The starting design was a nanobody against a DUF4160 domain-containing protein from the Terrabacteria group, modelled lying across a target helix and the loop that follows it.

Target sequence: MPQIFRMGEYWIYFWTNENKPIEPIHVHIAKGKPSENATKVWITSAGNCLLCNNNSRIPSHTLRNIMRMVEARSGDIIQKWFTYFGEISYYC

Starting design: QLQLVESGGGLVQAGGSMRLSCAASRNIDNDPLGWHRQAPGKQRELVAKIVGDTPDYADSVKGRFTISRDNTKNTVYLQMNSLKVEDTAVYYCAALDLYYRSFYWGQGTQVTVSS

Here is the predicted structure of the unmutated complex.
């Protein structure tokens, strides 16, 4: 499970599962440790991000700030995703 | 827009060698590149990739396959040695355009390894 960065107590990461169909590129956001109920955002082909769900109920101000940082680092995330999966598709 | 065209596939006996080529329609020096394969009835799987000058391989092909690029020909290669019947698949070239965030596939080339 590669960590991409931290912002305060929040970890931004994605899971590497070798036996599943590869999803469109996305990251999880979790407070403290990675969890199954982490907030999920898609990375768009335009280099923005789109909220999939906020299952961990991150306060909206905090979530906006994290999403802006994800957008700013989208190039690094895209390359890191390629290093694990060797392919990329986009939800939008 | 990037076009990728694979060549070099065909029939080969087990234990043999084969080199696949993938010609790109533009300069690919800065693009992450990969080779994937899909055997009949199976999911497509990553075989080899190269980012910058750093190659990486699936465990099933380590020591037998080598990915490389020729920046003067806009071409990426997959050298396949010590071929096994389980290497039989359609092989696809792939490239990531980091500037446009676009991902491209070639059309594939068939590799058949006979016992």

Numbering is sequential along each chain, not by an antibody scheme. Binder residues P32 (CDR1), K49 and V51 (CDR2), and L96 and F103 (CDR3) surrounded target F82 on the helix. Framework residues H36, L46 and W105 covered the target loop at G86 and E87, while binder R101 reached another loop at S45. All structures were computed, and every effect came from comparing predicted interfaces rather than from measurement.

## Round 1: F103K

Binder F103 rested against target F82, G86 and E87. Where F103K was made, predicted affinity fell sharply. The variant could not be placed reliably, perhaps because charged lysine replaced an aromatic ring beside hydrophobic F82.

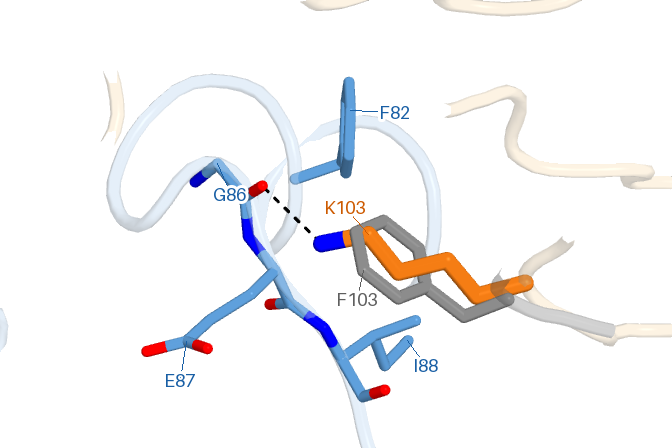
F103K is shown near target F82, G86 and E87, with the old side chain gray, the new one orange and target residues blue. Each close-up shows one of several predicted models, with close polar atoms joined by dashes; the text follows the consensus of the predictions, so the two can differ.

## Round 2: L96R

Binder L96 contacted target I78, F82 and I88. In this binder, L96R greatly reduced modelled binding. No dependable arrangement emerged, plausibly because burying a charge in that nonpolar patch is costly.

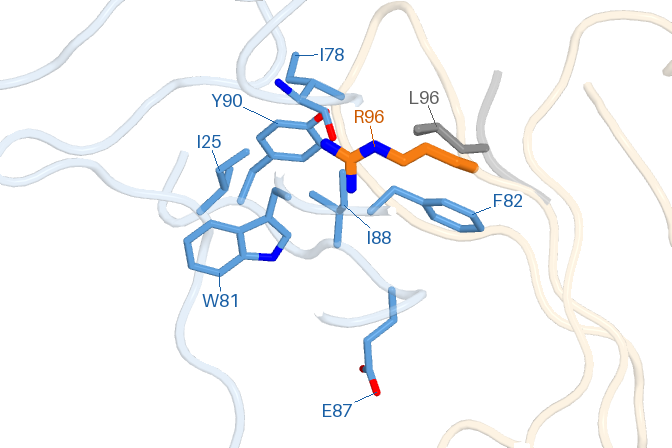
L96R is overlaid on the earlier pose near target I78, F82 and I88.

## Round 3: Y99K and Y100N

In CDR3, Y99 had no lasting target contact and Y100 only grazed target S45. In the Y99K/Y100N variant, the predicted interaction was strengthened, and both substitutions were carried forward. Neither new residue engaged the target further, although binder F103 gained contact with target I88. The contacts did not clearly explain the improvement.

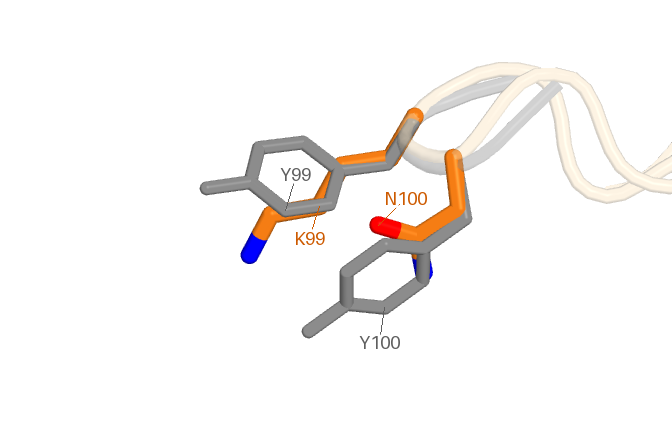
Y99K and Y100N are shown with no target residue close enough to draw.

## Round 4: P32I and V51T

Binder P32 and V51 both touched target F82. With P32I and V51T, expected affinity dropped far below that of the best design so far. The binding geometry became uncertain; either losing proline's rigidity or adding a hydroxyl beside F82 may have contributed.

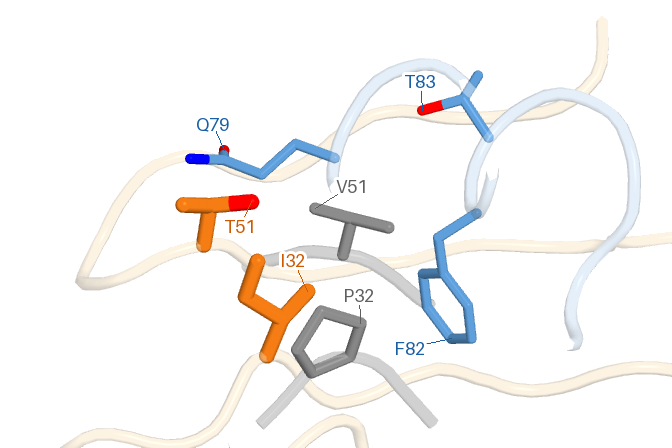
P32I and V51T appear with target Q79, F82 and T83.

## Round 5: L96F and F103Y

Binder L96 and F103 shared target F82 and I88. Together, L96F and F103Y strongly reduced predicted binding. No reliable complex resulted, suggesting too little room for one or both larger side chains.

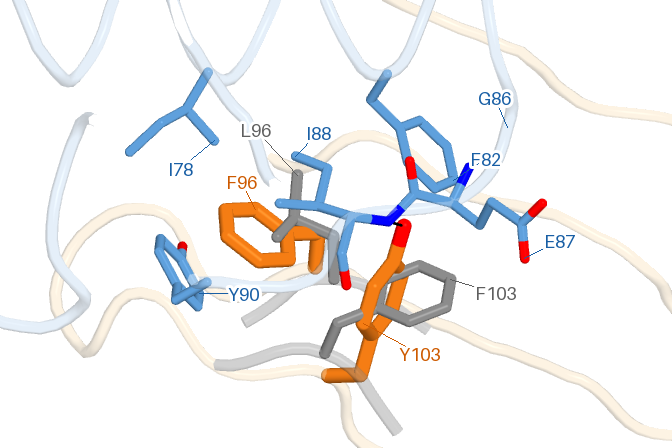
L96F and F103Y appear with target I78, F82 and I88.

## Round 6: K49I

Binder K49 lay against target F82 and T83 and hydrogen-bonded to the T83 backbone. In the K49I variant, the modelled interaction was strengthened, making it the best design so far. Isoleucine kept both neighbours without the hydrogen bond, while binder F103 lost target I88. Nonpolar packing here may have been worth more than a bond that required partly burying a charge.

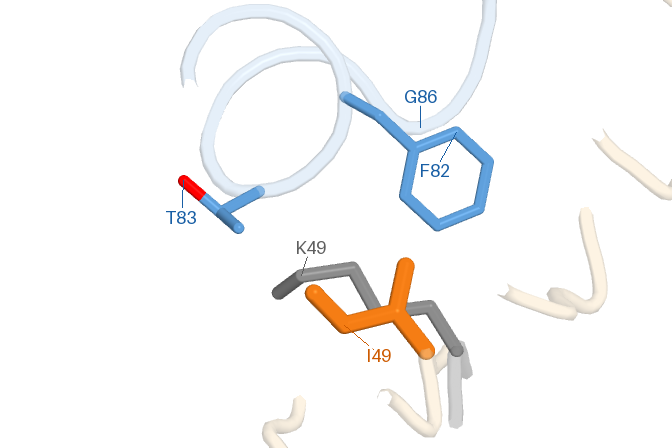
K49I is shown beside target F82 and T83.

## Round 7: L96F and R101S

Binder L96 occupied the hydrophobic patch. Binder R101 hydrogen-bonded to the target backbone at S45 and A46, touched A46, G47 and I78, and bonded to target Y90 through its own backbone. Where L96F and R101S were made, computed affinity fell steeply. Placement was uncertain, possibly reflecting crowding at 96, loss of arginine's reach, or both.

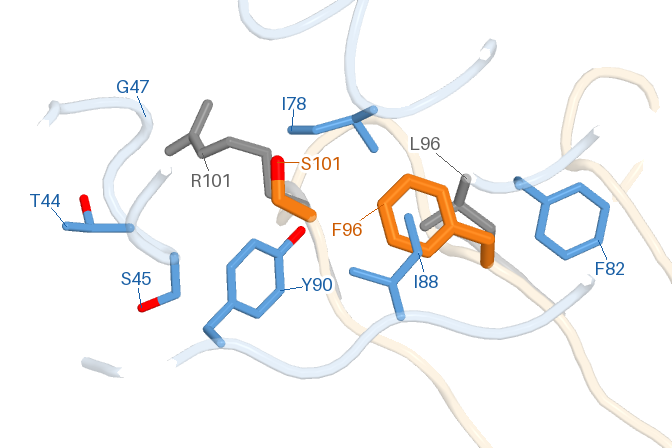
L96F and R101S are overlaid on the earlier pose near target S45, I78 and F82.

## Round 8: L98G

Binder L98, in CDR3, leaned on target Q79. L98G greatly reduced expected binding. Glycine made no persistent contact, and binder R101 lost its packing against target A46 and G47, so leucine probably supported the loop as well as covering the helix.

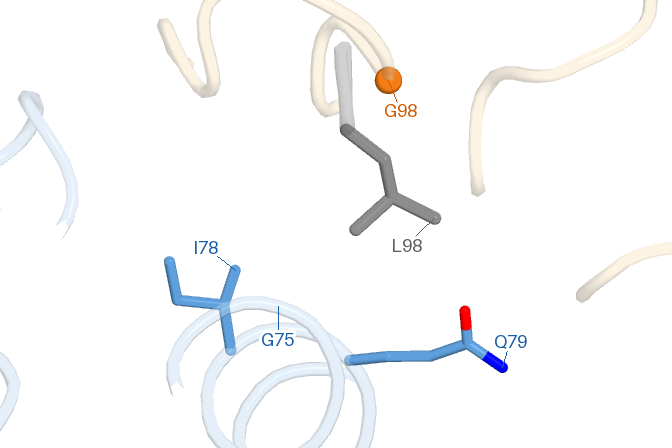
L98G appears with target G75, I78 and Q79.

## Round 9: A94V and L96W

In CDR3, A94 brushed target G86 and L96 met I78, F82 and I88. In the A94V/L96W variant, the predicted interaction was much weakened. The binder found no convincing position, consistent with tryptophan overfilling the patch, although valine may also have contributed.

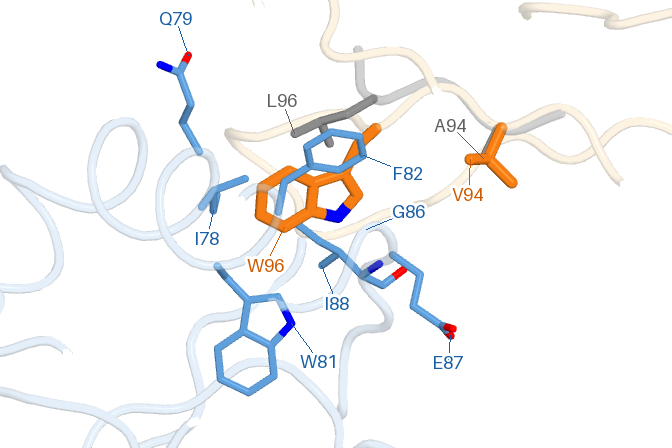
A94V and L96W are overlaid on the earlier pose near target I78, F82 and G86.

## Round 10: P32Y and G34W

In CDR1, P32 contacted target F82, which G34 scarcely reached. With P32Y and G34W, modelled affinity dropped sharply. The complex was poorly defined, probably because the added aromatic bulk did not fit around F82.

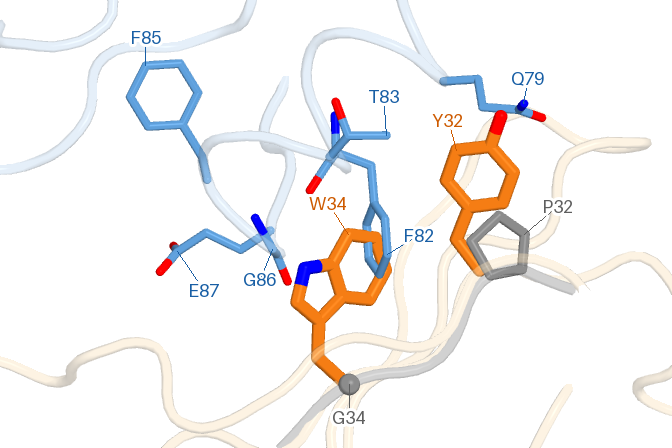
P32Y and G34W are overlaid on the earlier pose near target Q79, F82 and G86.

## Round 11: R101L and F103Q

Binder R101 held the target's S45 loop, and F103 covered target F82, G86 and E87. In this binder, R101L with F103Q greatly reduced computed binding. L101 touched only target G75, while Q103 kept F82 and E87 and hydrogen-bonded to the I88 backbone. Binder L96 exchanged target I88 for Q79, and V51 lost F82, suggesting a shifted interface for which the new bond could not compensate.

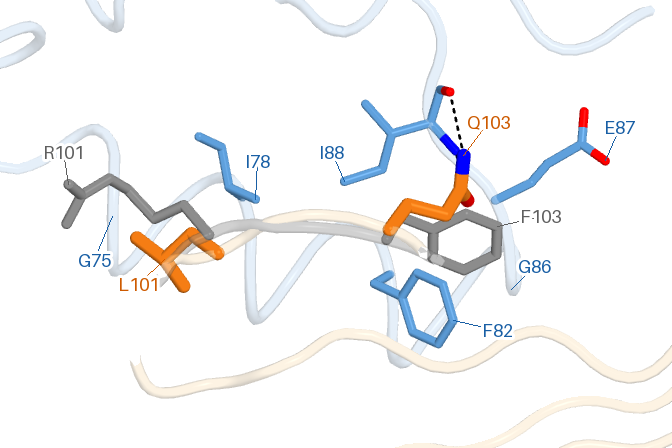
R101L and F103Q appear near target G75, F82 and I88, with the old binder overlaid on the new pose.

## Round 12: G34V

Binder G34 only skimmed target F82. In the G34V variant, the expected interaction was severely weakened. Valine reached F82, but binder H36, V51 and F103 lost packing with target E87, F82 and G86, respectively. Even a modest side chain apparently wedged the surfaces apart.

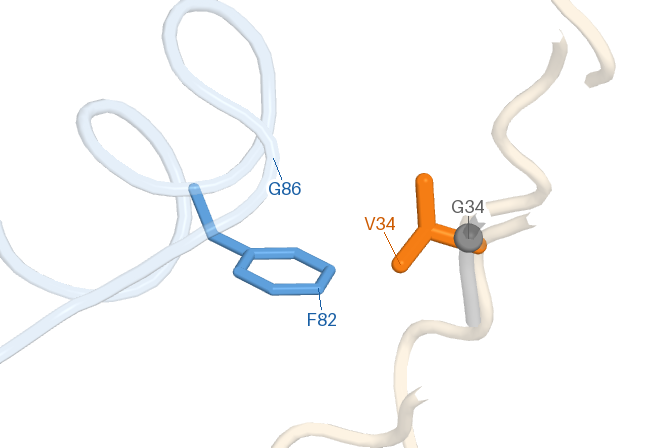
G34V is shown beside target F82 and G86.

## Round 13: V51I and R101L

Binder V51 touched target F82, and R101 bridged the target's S45 loop, I78 and Y90. Where V51I and R101L were made, predicted affinity fell steeply. I51 added target T83, while L101 kept I78 and the backbone bond to Y90 but released the S45 loop. Leucine's side chain cannot donate hydrogen bonds, a likely cause, although it was not tested alone.

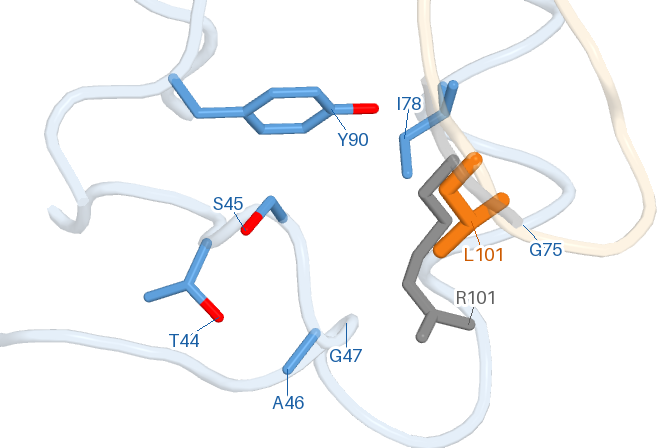
R101L appears with target S45, A46, I78 and Y90.

## Round 14: D29R and P32N

In CDR1, D29 had no consistent target contact and P32 rested on target F82. Together, D29R and P32N boosted modelled binding, and both were kept. N32 retained F82 and added a hydrogen bond to target Q79, while R29 remained unengaged. The bond was a plausible explanation, but an effect of the charge reversal could not be excluded.

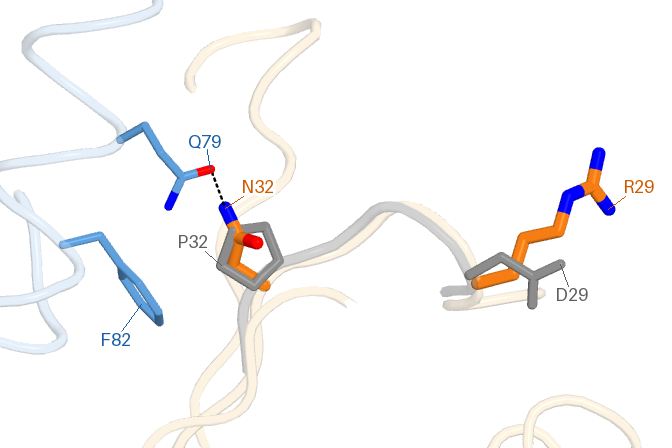
D29R and P32N appear with target Q79 and F82.

## Round 15: N100H and F103Y

Binder N100 grazed target S45, and F103 contacted F82, G86 and E87. In the N100H/F103Y variant, the computed interaction was greatly weakened. H100 stayed peripheral, while Y103 kept the ring's contacts and added a hydrogen bond to the G86 backbone. These contacts did not explain the loss.

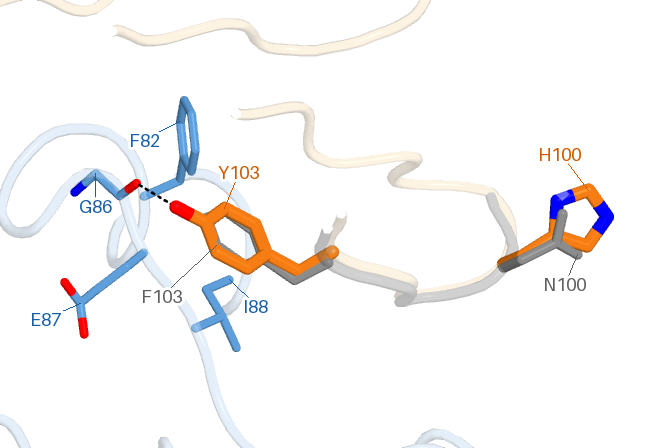
N100H and F103Y appear with target F82, G86 and E87.

## Round 16: V51Y and L96M

Binder V51 and L96 both met target F82, with L96 also touching I78 and I88. With V51Y and L96M, expected affinity dropped sharply. No trustworthy placement emerged, perhaps owing to tyrosine's bulk or the loss of leucine's branched shape.

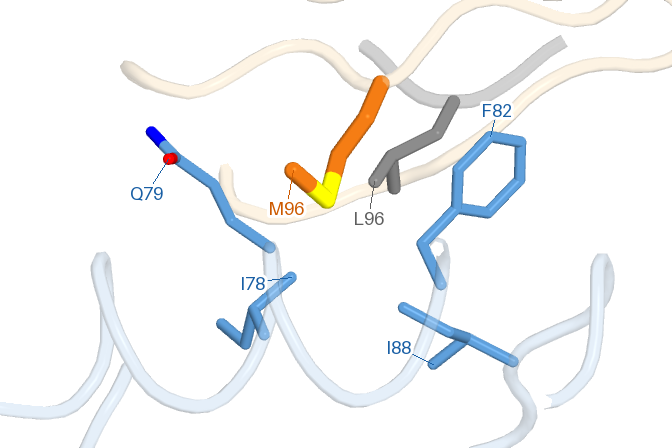
L96M is shown beside target I78, F82 and I88.

## Round 17: N32I and I49K

Binder N32 bonded to target Q79 and touched F82, while I49 lay against F82 and T83. In this binder, N32I with I49K strongly reduced predicted binding. The binding mode became uncertain. Isoleucine could not form the Q79 bond, and lysine undid an earlier gain, so both may have contributed.

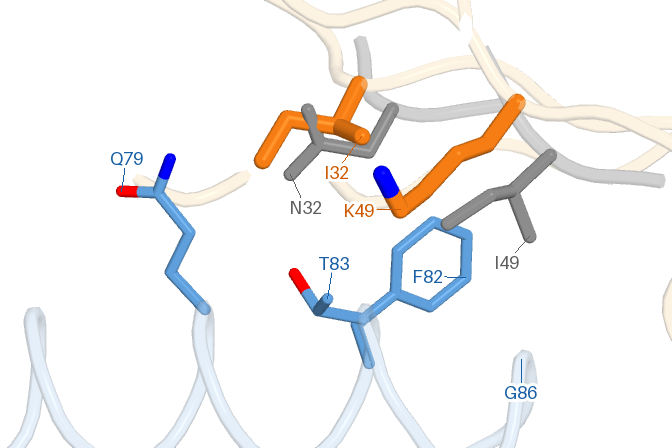
N32I and I49K appear with target Q79, F82 and T83.

## The resulting design

The best design overall came from round 14. It carried D29R, P32N, K49I, Y99K and Y100N and was predicted to bind far better than the start, with a confidently modelled interface.

Final design: QLQLVESGGGLVQAGGSMRLSCAASRNIRNDNLGWHRQAPGKQRELVAIIVGDTPDYADSVKGRFTISRDNTKNTVYLQMNSLKVEDTAVYYCAALDLKNRSFYWGQGTQVTVSS

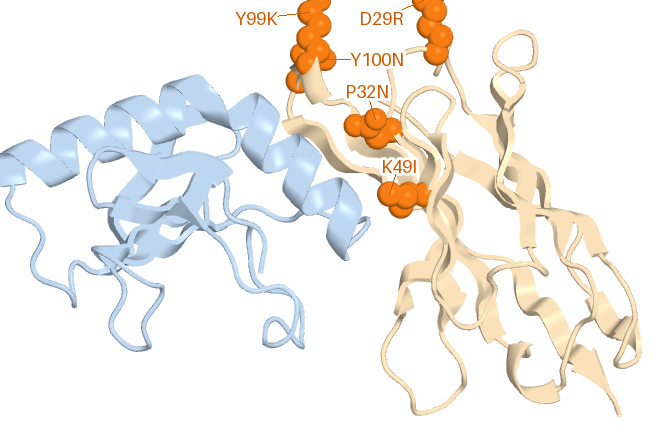
The final complex is shown with the target pale blue, the binder pale orange and side chains differing from the start as orange spheres.

The predictions favored a close-fitting hydrophobic cradle for target F82 and its neighbours I78 and I88: aliphatic binder residues at 49 and 51, leucine at 96 and phenylalanine at 103, with glycine at 34 leaving room. Around it, they favored leucine at 98 against the helix, asparagine at 32 bonding to target Q79, and arginine at 101 bonding to the S45 loop backbone. Framework H36, L46 and W105 covered target F85 to E87, and binder R44 formed a salt bridge with E87, though none of these was varied.

The predictions disfavored positive charge at binder positions 49, 96 and 103, added bulk at 34, and removal of the side chain at 98. Larger aromatics in the cradle and replacement of R101 also fared badly, although only paired substitutions tested them. An extra contact or hydrogen bond did not by itself ensure better predicted binding.